The starting design was an 89-residue helical minibinder, modelled with its third helix lying against the actin depolymerizing factor (ADF) of Eimeriorina.

Target sequence: MASGMGVDENCVARFNELKIRKTVKWIVFKIENTKIVVEKDGKGNADEFRGALPANDCRFAVYNCGNKIQFVLWCPDNAPVKPRMTYASSKDALLKKLDGATAVALEAHEMGDLAPLA

Starting binder sequence: GPEEEMKFIREFGYDIMKFIDDNDGGRVTDKELKRFILKRLKKYGFSIKNPDDVFVAFGQLIFIMDNFGDDEKEINEAIKEVRNVIRSQ

Backbone model:
Amino acid sequence: MASGMGVDENCVARFNELKIRKTVKWIVFKIENTKIVVEKDGKGNADEFRGALPANDCRFAVYNCGNKIQFVLWCPDNAPVKPRMTYASSKDALLKKLDGATAVALEAHEMGDLAPLA
Amino acid sequence: GPEEEMKFIREFGYDIMKFIDDNDGGRVTDKELKRFILKRLKKYGFSIKNPDDVFVAFGQLIFIMDNFGDDEKEINEAIKEVRNVIRSQ
Repeated sequence: MASGMGVDENCVARFNELKIRKTVKWIVFKIENTKIVVEKDGKGNADEFRGALPANDCRFAVYNCGNKIQFVLWCPDNAPVKPRMTYASSKDALLKKLDGATAVALEAHEMGDLAPLA
Repeated sequence: GPEEEMKFIREFGYDIMKFIDDNDGGRVTDKELKRFILKRLKKYGFSIKNPDDVFVAFGQLIFIMDNFGDDEKEINEAIKEVRNVIRSQ
């Protein structure tokens, strides 16, 4: 384990539900301790997805746009800088396990940055 | 040499943590932090083409220092990775 950041096996399991079985449309992940875990997921559209993201904390997420599965790095400007740095540096640890998500993350610092998901 | 660069990177990792702590109430932006990092690397003699690469590399080092501070192997591996990223510029 080169980076010290773990990825919970449920992250991949829920991603496959989104990718293959299409039982959910979006998944929100968070770092807990030194491990990326699933926080919540849902079947709703972009409005529900945006409402699931915290205003002052960072998250990773995926949203199934239909034509692609967009990987999202949610790092709002009013979150503390150390979490923002940690999420940025840990992005690839999660992304490399989510086969089929977009290779280039949608980096969002405010709700308006998520407009492309509409 | 490599040993001197590794020592610089280690010490600078702690300097970055202090910079963040000293400015926590003001909420340092990613741009401001990248600027702080690049200025110090340039002063030391490094050329950086992609600021995001070094931002990510130091982010990993800071994570290890903050969460695995007693693990010298993990810290040294993270320092090596920072140096590798800097040298690949």

The binder's Leu33, Phe55 and Ile62 gathered around target Met85, while Ile20 and Val28 covered target Val81, and Val56 and Gln60 met target Ser89. Salt bridges joined binder Asp30 to target Arg84 and binder Asp66 to target Lys82. Binder Phe63 lay against the target's Gly4, Met5, Thr34 and Thr86, with binder Asn67 and Phe68 also reaching Thr34.

All structures and binding effects here came from computation, not from measurement. Each design was made from, and compared with, the best one so far, called the parent.

The first edit, p.Phe68His, had a negative predicted effect. From the loop after helix 3, the phenylalanine had rested on target Gly4 and Thr34, which histidine only grazed. A smaller, more polar ring probably covered this surface less well.

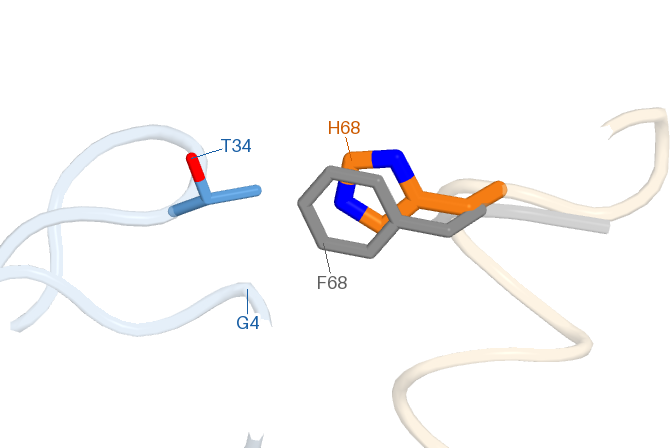
The p.Phe68His edit beside target Gly4 and Thr34, with the old side chain in gray, the new one in orange and target residues in blue. Each close-up shows one of several predicted models, with close polar atoms joined by dashes; a bond that most other predictions lack is treated as absent in the text.

For p.Phe63Met, in helix 3, the predicted effect was strongly negative. The ring had touched target Gly4, Met5, Thr34 and Thr86, and with methionine the binder could not be placed reliably. Methionine is also hydrophobic, so the site seemed to need the breadth or rigidity of the ring.

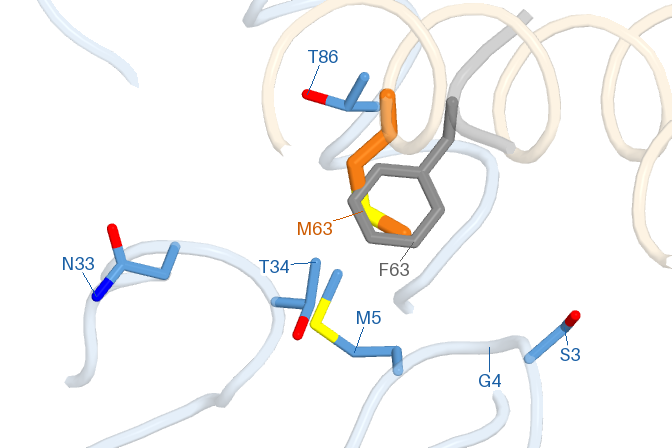
The p.Phe63Met edit among target Gly4, Met5, Thr34 and Thr86.

At the same position, p.Phe63Leu gave a negative predicted effect. Of the ring's partners, leucine kept only target Thr34, and binder Phe68 came away from target Gly4. Binder Gln60 gained a hydrogen bond to target Ser90 and binder Asn67 reached target Asn33, but these apparently did not repay the lost packing.

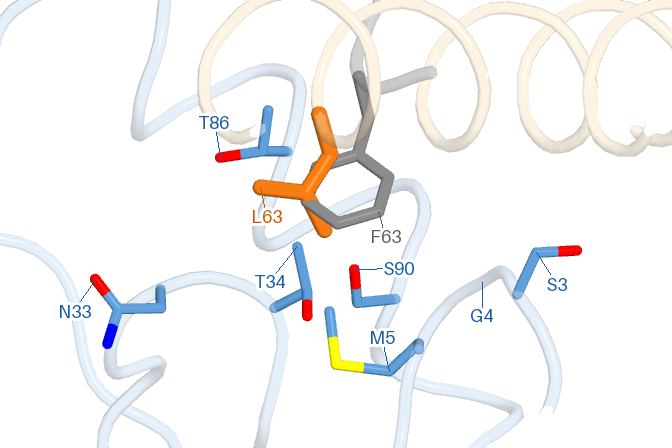
The p.Phe63Leu edit with target Gly4, Asn33, Thr34 and Ser90.

The paired edits p.Phe63Lys/p.Glu74Trp were strongly negative in predicted effect. No dependable binding arrangement emerged. In the parent, Glu74 of helix 4 had only skimmed target Met1, Ala2 and Gly4. Putting a charge in place of the well-packed Phe63 was a plausible cause, but neither edit was tested alone.

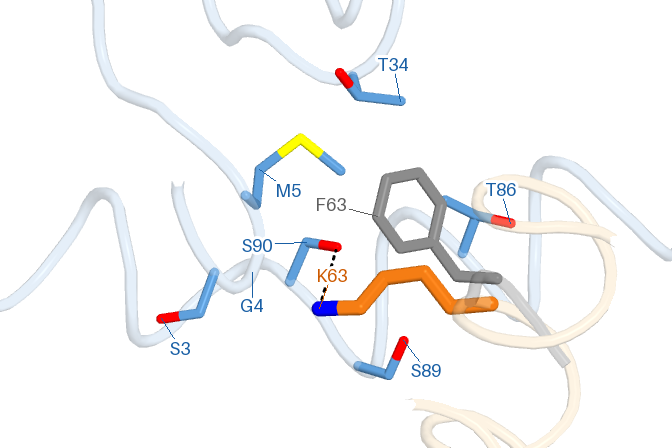
The p.Phe63Lys edit with target Gly4, Met5, Thr34 and Thr86.

With p.Asp30Glu, in helix 2, the predicted effect was positive. The salt bridge to target Arg84 remained, and binder Leu33 gained contact with target Val81. Glutamate carries the same charge on a side chain one methylene longer, which may have let the ion pair hold while its neighbours settled closer. This design became the parent.

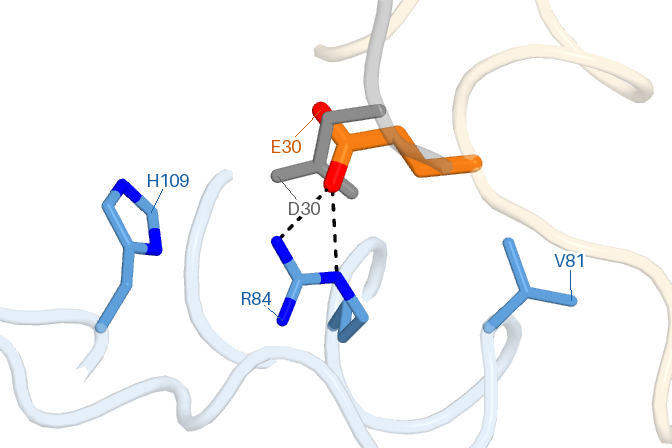
The p.Asp30Glu edit near target Val81, Arg84 and His109.

The predicted effect of p.Phe68Tyr was neutral. Tyrosine preserved the ring's packing against target Gly4 and Thr34 and added a hydrogen bond to the Gly4 backbone. A polar group gives up bonds to water when it bonds to a partner, so the net gain may have been negligible. The parent kept Phe68.

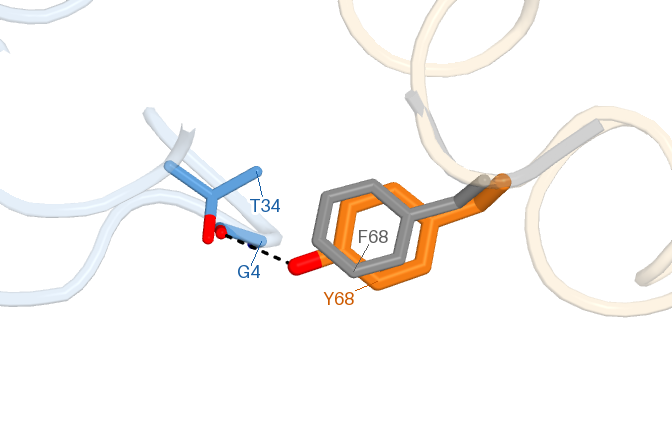
The p.Phe68Tyr edit beside target Gly4 and Thr34.

In helix 3, p.Phe55Leu produced a negative predicted effect. Phenylalanine had pressed against target Met85, whereas leucine scarcely reached it. Aromatic rings pair well with methionine's sulfur-containing side chain, and the smaller leucine probably left it less enclosed.

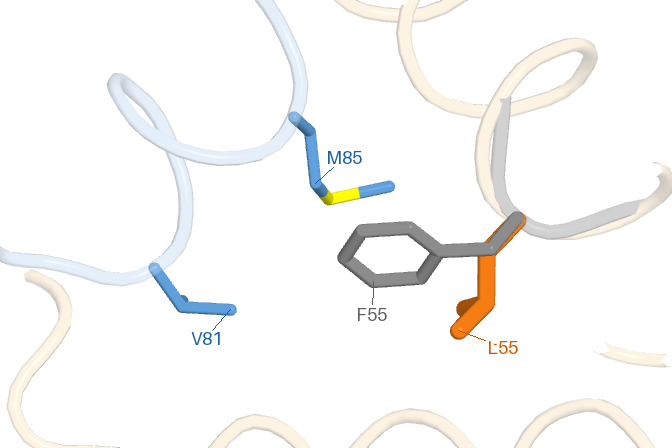
The p.Phe55Leu edit with target Val81 and Met85.

One helical turn along, p.Gly59Asn had a large negative predicted effect. Glycine had made only glancing contact with target Met85 and Ser89, yet with asparagine the model found no convincing placement for the binder. The absence of a side chain may have been what allowed helix 3 to approach the target helix closely.

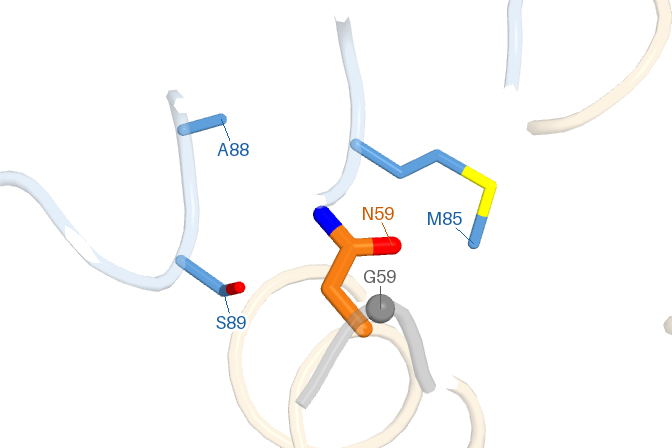
The p.Gly59Asn edit opposite target Met85, Ala88 and Ser89.

For p.Val56Ala, also in helix 3, the predicted effect was negative. Valine had sat against target Ser89, while alanine merely brushed Ala88 and Ser89. These small target residues offer little reach of their own, so valine's branches probably filled the space between the helices.

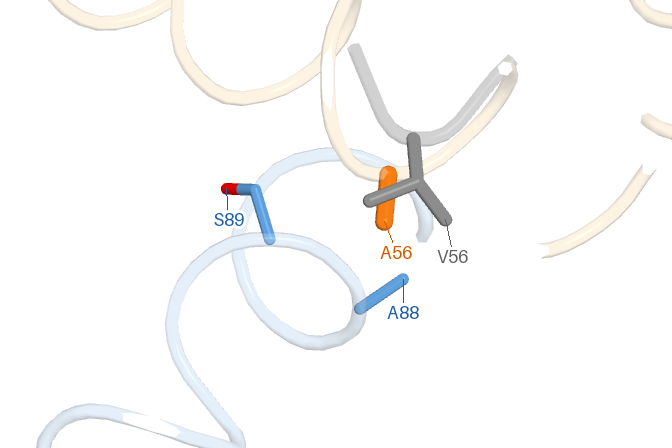
The p.Val56Ala edit opposite target Ala88 and Ser89.

The design carrying p.Phe63Ile showed a strongly negative predicted effect. Isoleucine retained target Met5, Thr34 and Thr86, but neither it nor binder Phe68 now lay against target Gly4. Elsewhere, binder Ile20 met target Lys82, binder Asn67 met target Asn33, and binder Gln60 hydrogen-bonded to the backbone of target Ser89. As with leucine, the new contacts suggested a shifted fit that could not make up for the ring.

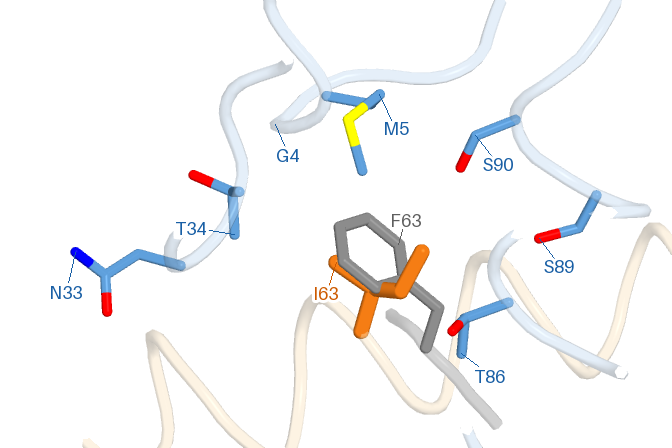
The p.Phe63Ile edit with target Gly4, Met5, Asn33, Thr34, Thr86 and Ser89.

Together, p.Leu33Val/p.Phe68Tyr had a positive predicted effect. In helix 2, valine kept leucine's contacts with target Val81 and Met85, although binder Val28 lost its own with Val81. Tyrosine again covered target Gly4 and Thr34 and bonded to the Gly4 backbone. Since tyrosine alone had been neutral in this parent, valine appeared to matter, by itself or in combination, though the contacts did not show why. Both edits were carried forward.

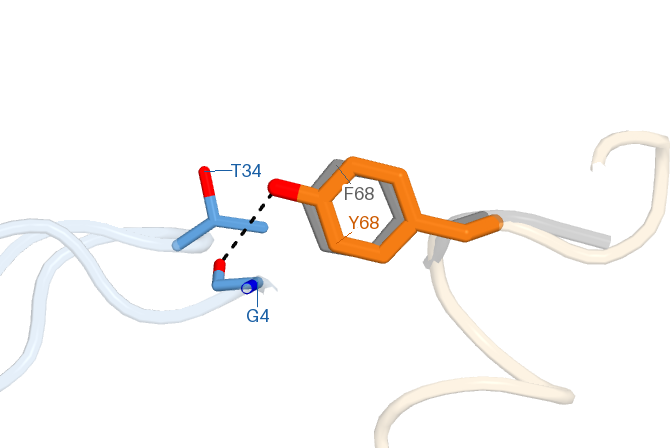
The p.Phe68Tyr edit of the pair, beside target Gly4 and Thr34.

Repeated in this new parent, p.Phe63Ile again had a strongly negative predicted effect. Phenylalanine had still spanned target Gly4, Met5, Thr34 and Thr86, and this time its replacement left the binder's position uncertain. The edits elsewhere had evidently not eased the need for the ring.

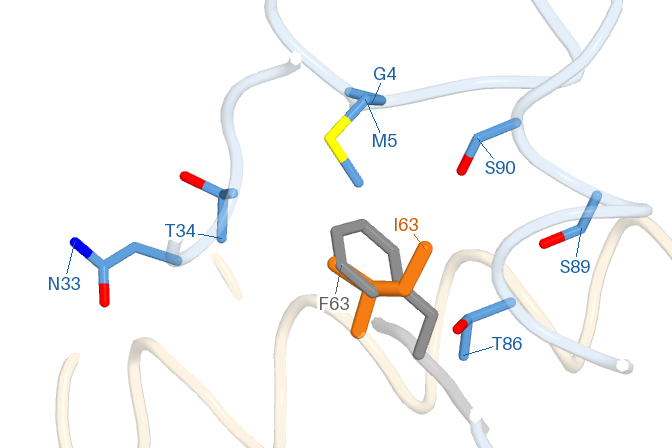
The p.Phe63Ile edit among target Gly4, Met5, Thr34 and Thr86.

In helix 4, p.Ala78Ile brought a large negative predicted effect. Alanine had lightly touched target Met1, and isoleucine made no consistent contact with the target. Binder Val56 also lost its packing on target Ala88, and binder Gln60 lost the hydrogen bond it made in the parent to the backbone of target Ser3. The extra bulk may have acted indirectly, by disturbing how helix 3 sat.

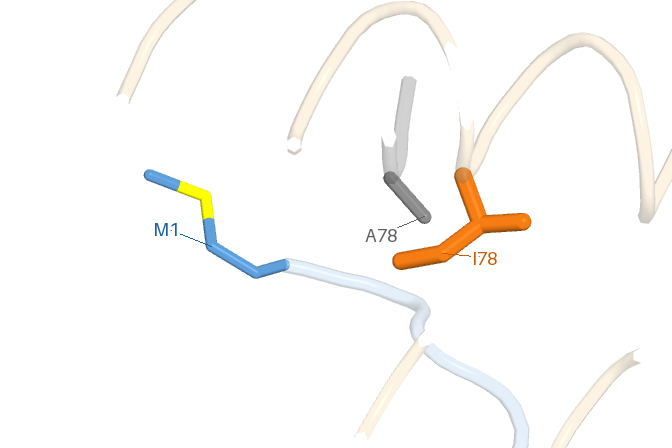
The p.Ala78Ile edit near target Met1.

The predicted effect of p.Phe55Val was strongly negative. The parent's ring lay across target Val81 and Met85, and the valine design had no trustworthy bound pose. Taken with the leucine result, this suggested that shorter side chains increasingly failed to fill the site, although the two edits had different parents.

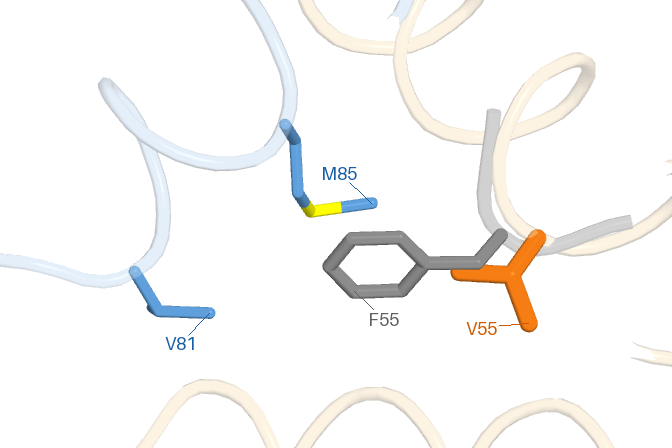
The p.Phe55Val variant laid onto the parent's pose, with target Val81 and Met85.

When p.Val56Ala was made in this parent, the predicted effect was strongly negative. Valine here contacted both target Ala88 and Ser89, and alanine held only Ala88. Binder Val28 regained target Val81 without rescuing the design. The penalty was larger than before, perhaps because valine had become more closely fitted to the target helix.

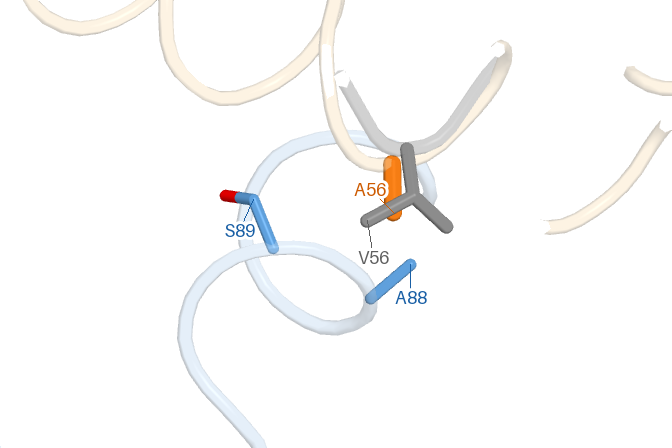
The p.Val56Ala edit beside target Ala88 and Ser89.

A further helix 4 edit, p.Glu74Ser, gave a negative predicted effect. In this parent the glutamate hydrogen-bonded to target Ser3, whereas serine hardly reached Ala2 and Ser3. Binder Gln60 also lost its bond to the Ser3 backbone. Binder Tyr68 gained a hydrogen bond to target Thr34 and binder Val28 returned to target Val81, but the looser hold on the target's N-terminus seemed to outweigh both.

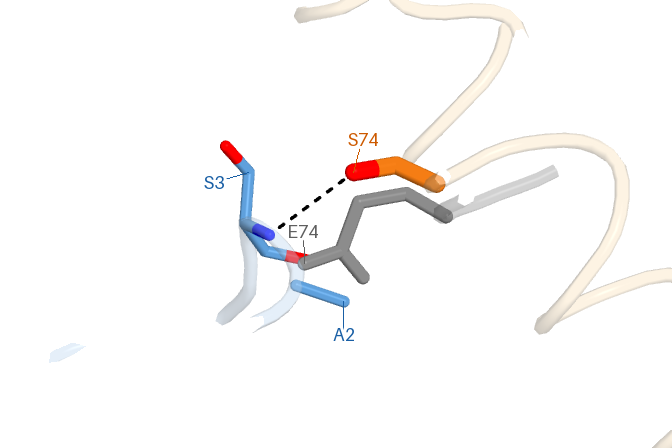
The p.Glu74Ser edit near target Ala2 and Ser3.

With p.Asp21Lys, in helix 1, the predicted effect was essentially nil. Aspartate had been only marginally in touch with target Lys82, and lysine found no lasting partner. The position was probably too peripheral for even a charge reversal to matter, and the edit was not kept.

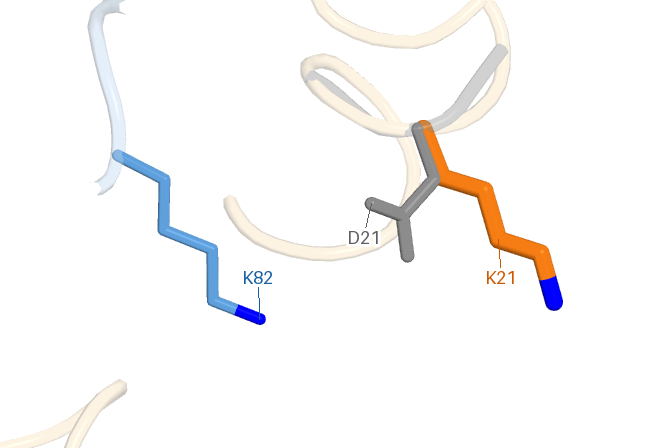
The p.Asp21Lys edit near target Lys82.

For p.Glu74Met, the predicted effect was positive. Methionine gave up the hydrogen bond to target Ser3 and only grazed target Ala2 and Gly4, so its contacts did not explain the gain. Serine had lost the same bond with the opposite outcome. One difference was that binder Gln60 kept its Ser3 backbone bond here, which a long side chain at position 74 may have helped preserve. The edit was kept.

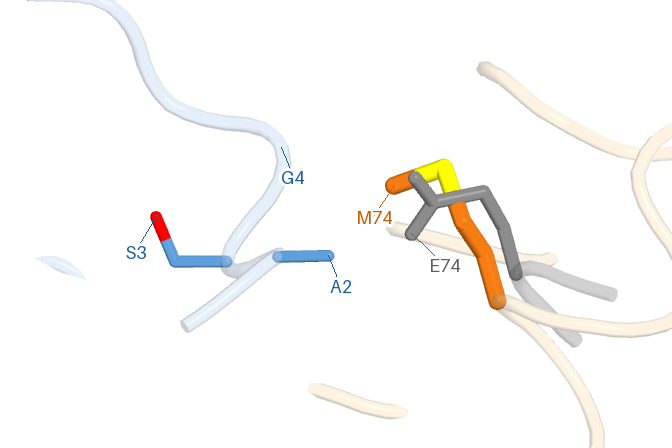
The p.Glu74Met edit near target Ala2, Ser3 and Gly4.

The best design of the series was therefore p.Asp30Glu/p.Leu33Val/p.Phe68Tyr/p.Glu74Met. Relative to the start, the combined predicted effect was strongly positive, and the interface was modelled with confidence.

Final binder sequence: GPEEEMKFIREFGYDIMKFIDDNDGGRVTEKEVKRFILKRLKKYGFSIKNPDDVFVAFGQLIFIMDNYGDDEKMINEAIKEVRNVIRSQ

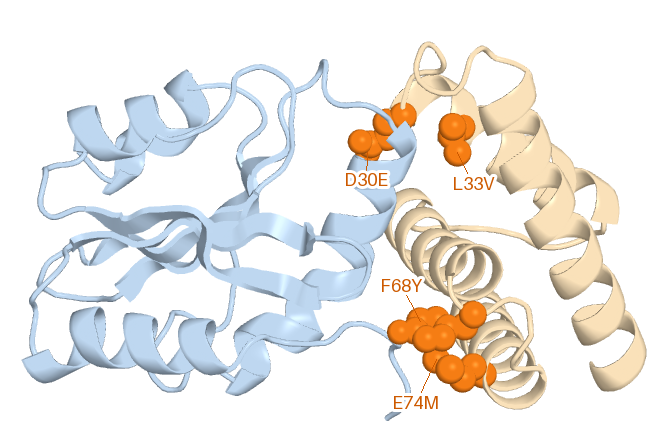
The whole final complex, with the target in pale blue, the binder in pale orange and the side chains that differ from the start as orange spheres.

Overall, the predictions favored a binder whose third helix fitted closely against the target. Phe63 spanned target Gly4, Met5, Thr34 and Thr86, and Phe55 covered target Val81 and Met85, with every non-aromatic replacement at either position faring worse. Between them, the preferred residues were glycine at 59 and valine at 56, the latter against target Ala88 and Ser89. Binder position 68 suited phenylalanine or tyrosine over target Gly4 and Thr34.

Around this core, the predictions favored glutamate at binder position 30 opposite target Arg84, valine at 33 when paired with Tyr68, and methionine at 74. Binder Ile20 and Ile62 supplied further hydrophobic packing and Asp66 a salt bridge to target Lys82, though these were never varied. The changes they argued against were removing the rings at 55 or 63, trimming Val56, adding bulk at Gly59 or Ala78, and placing histidine at 68 or serine at 74.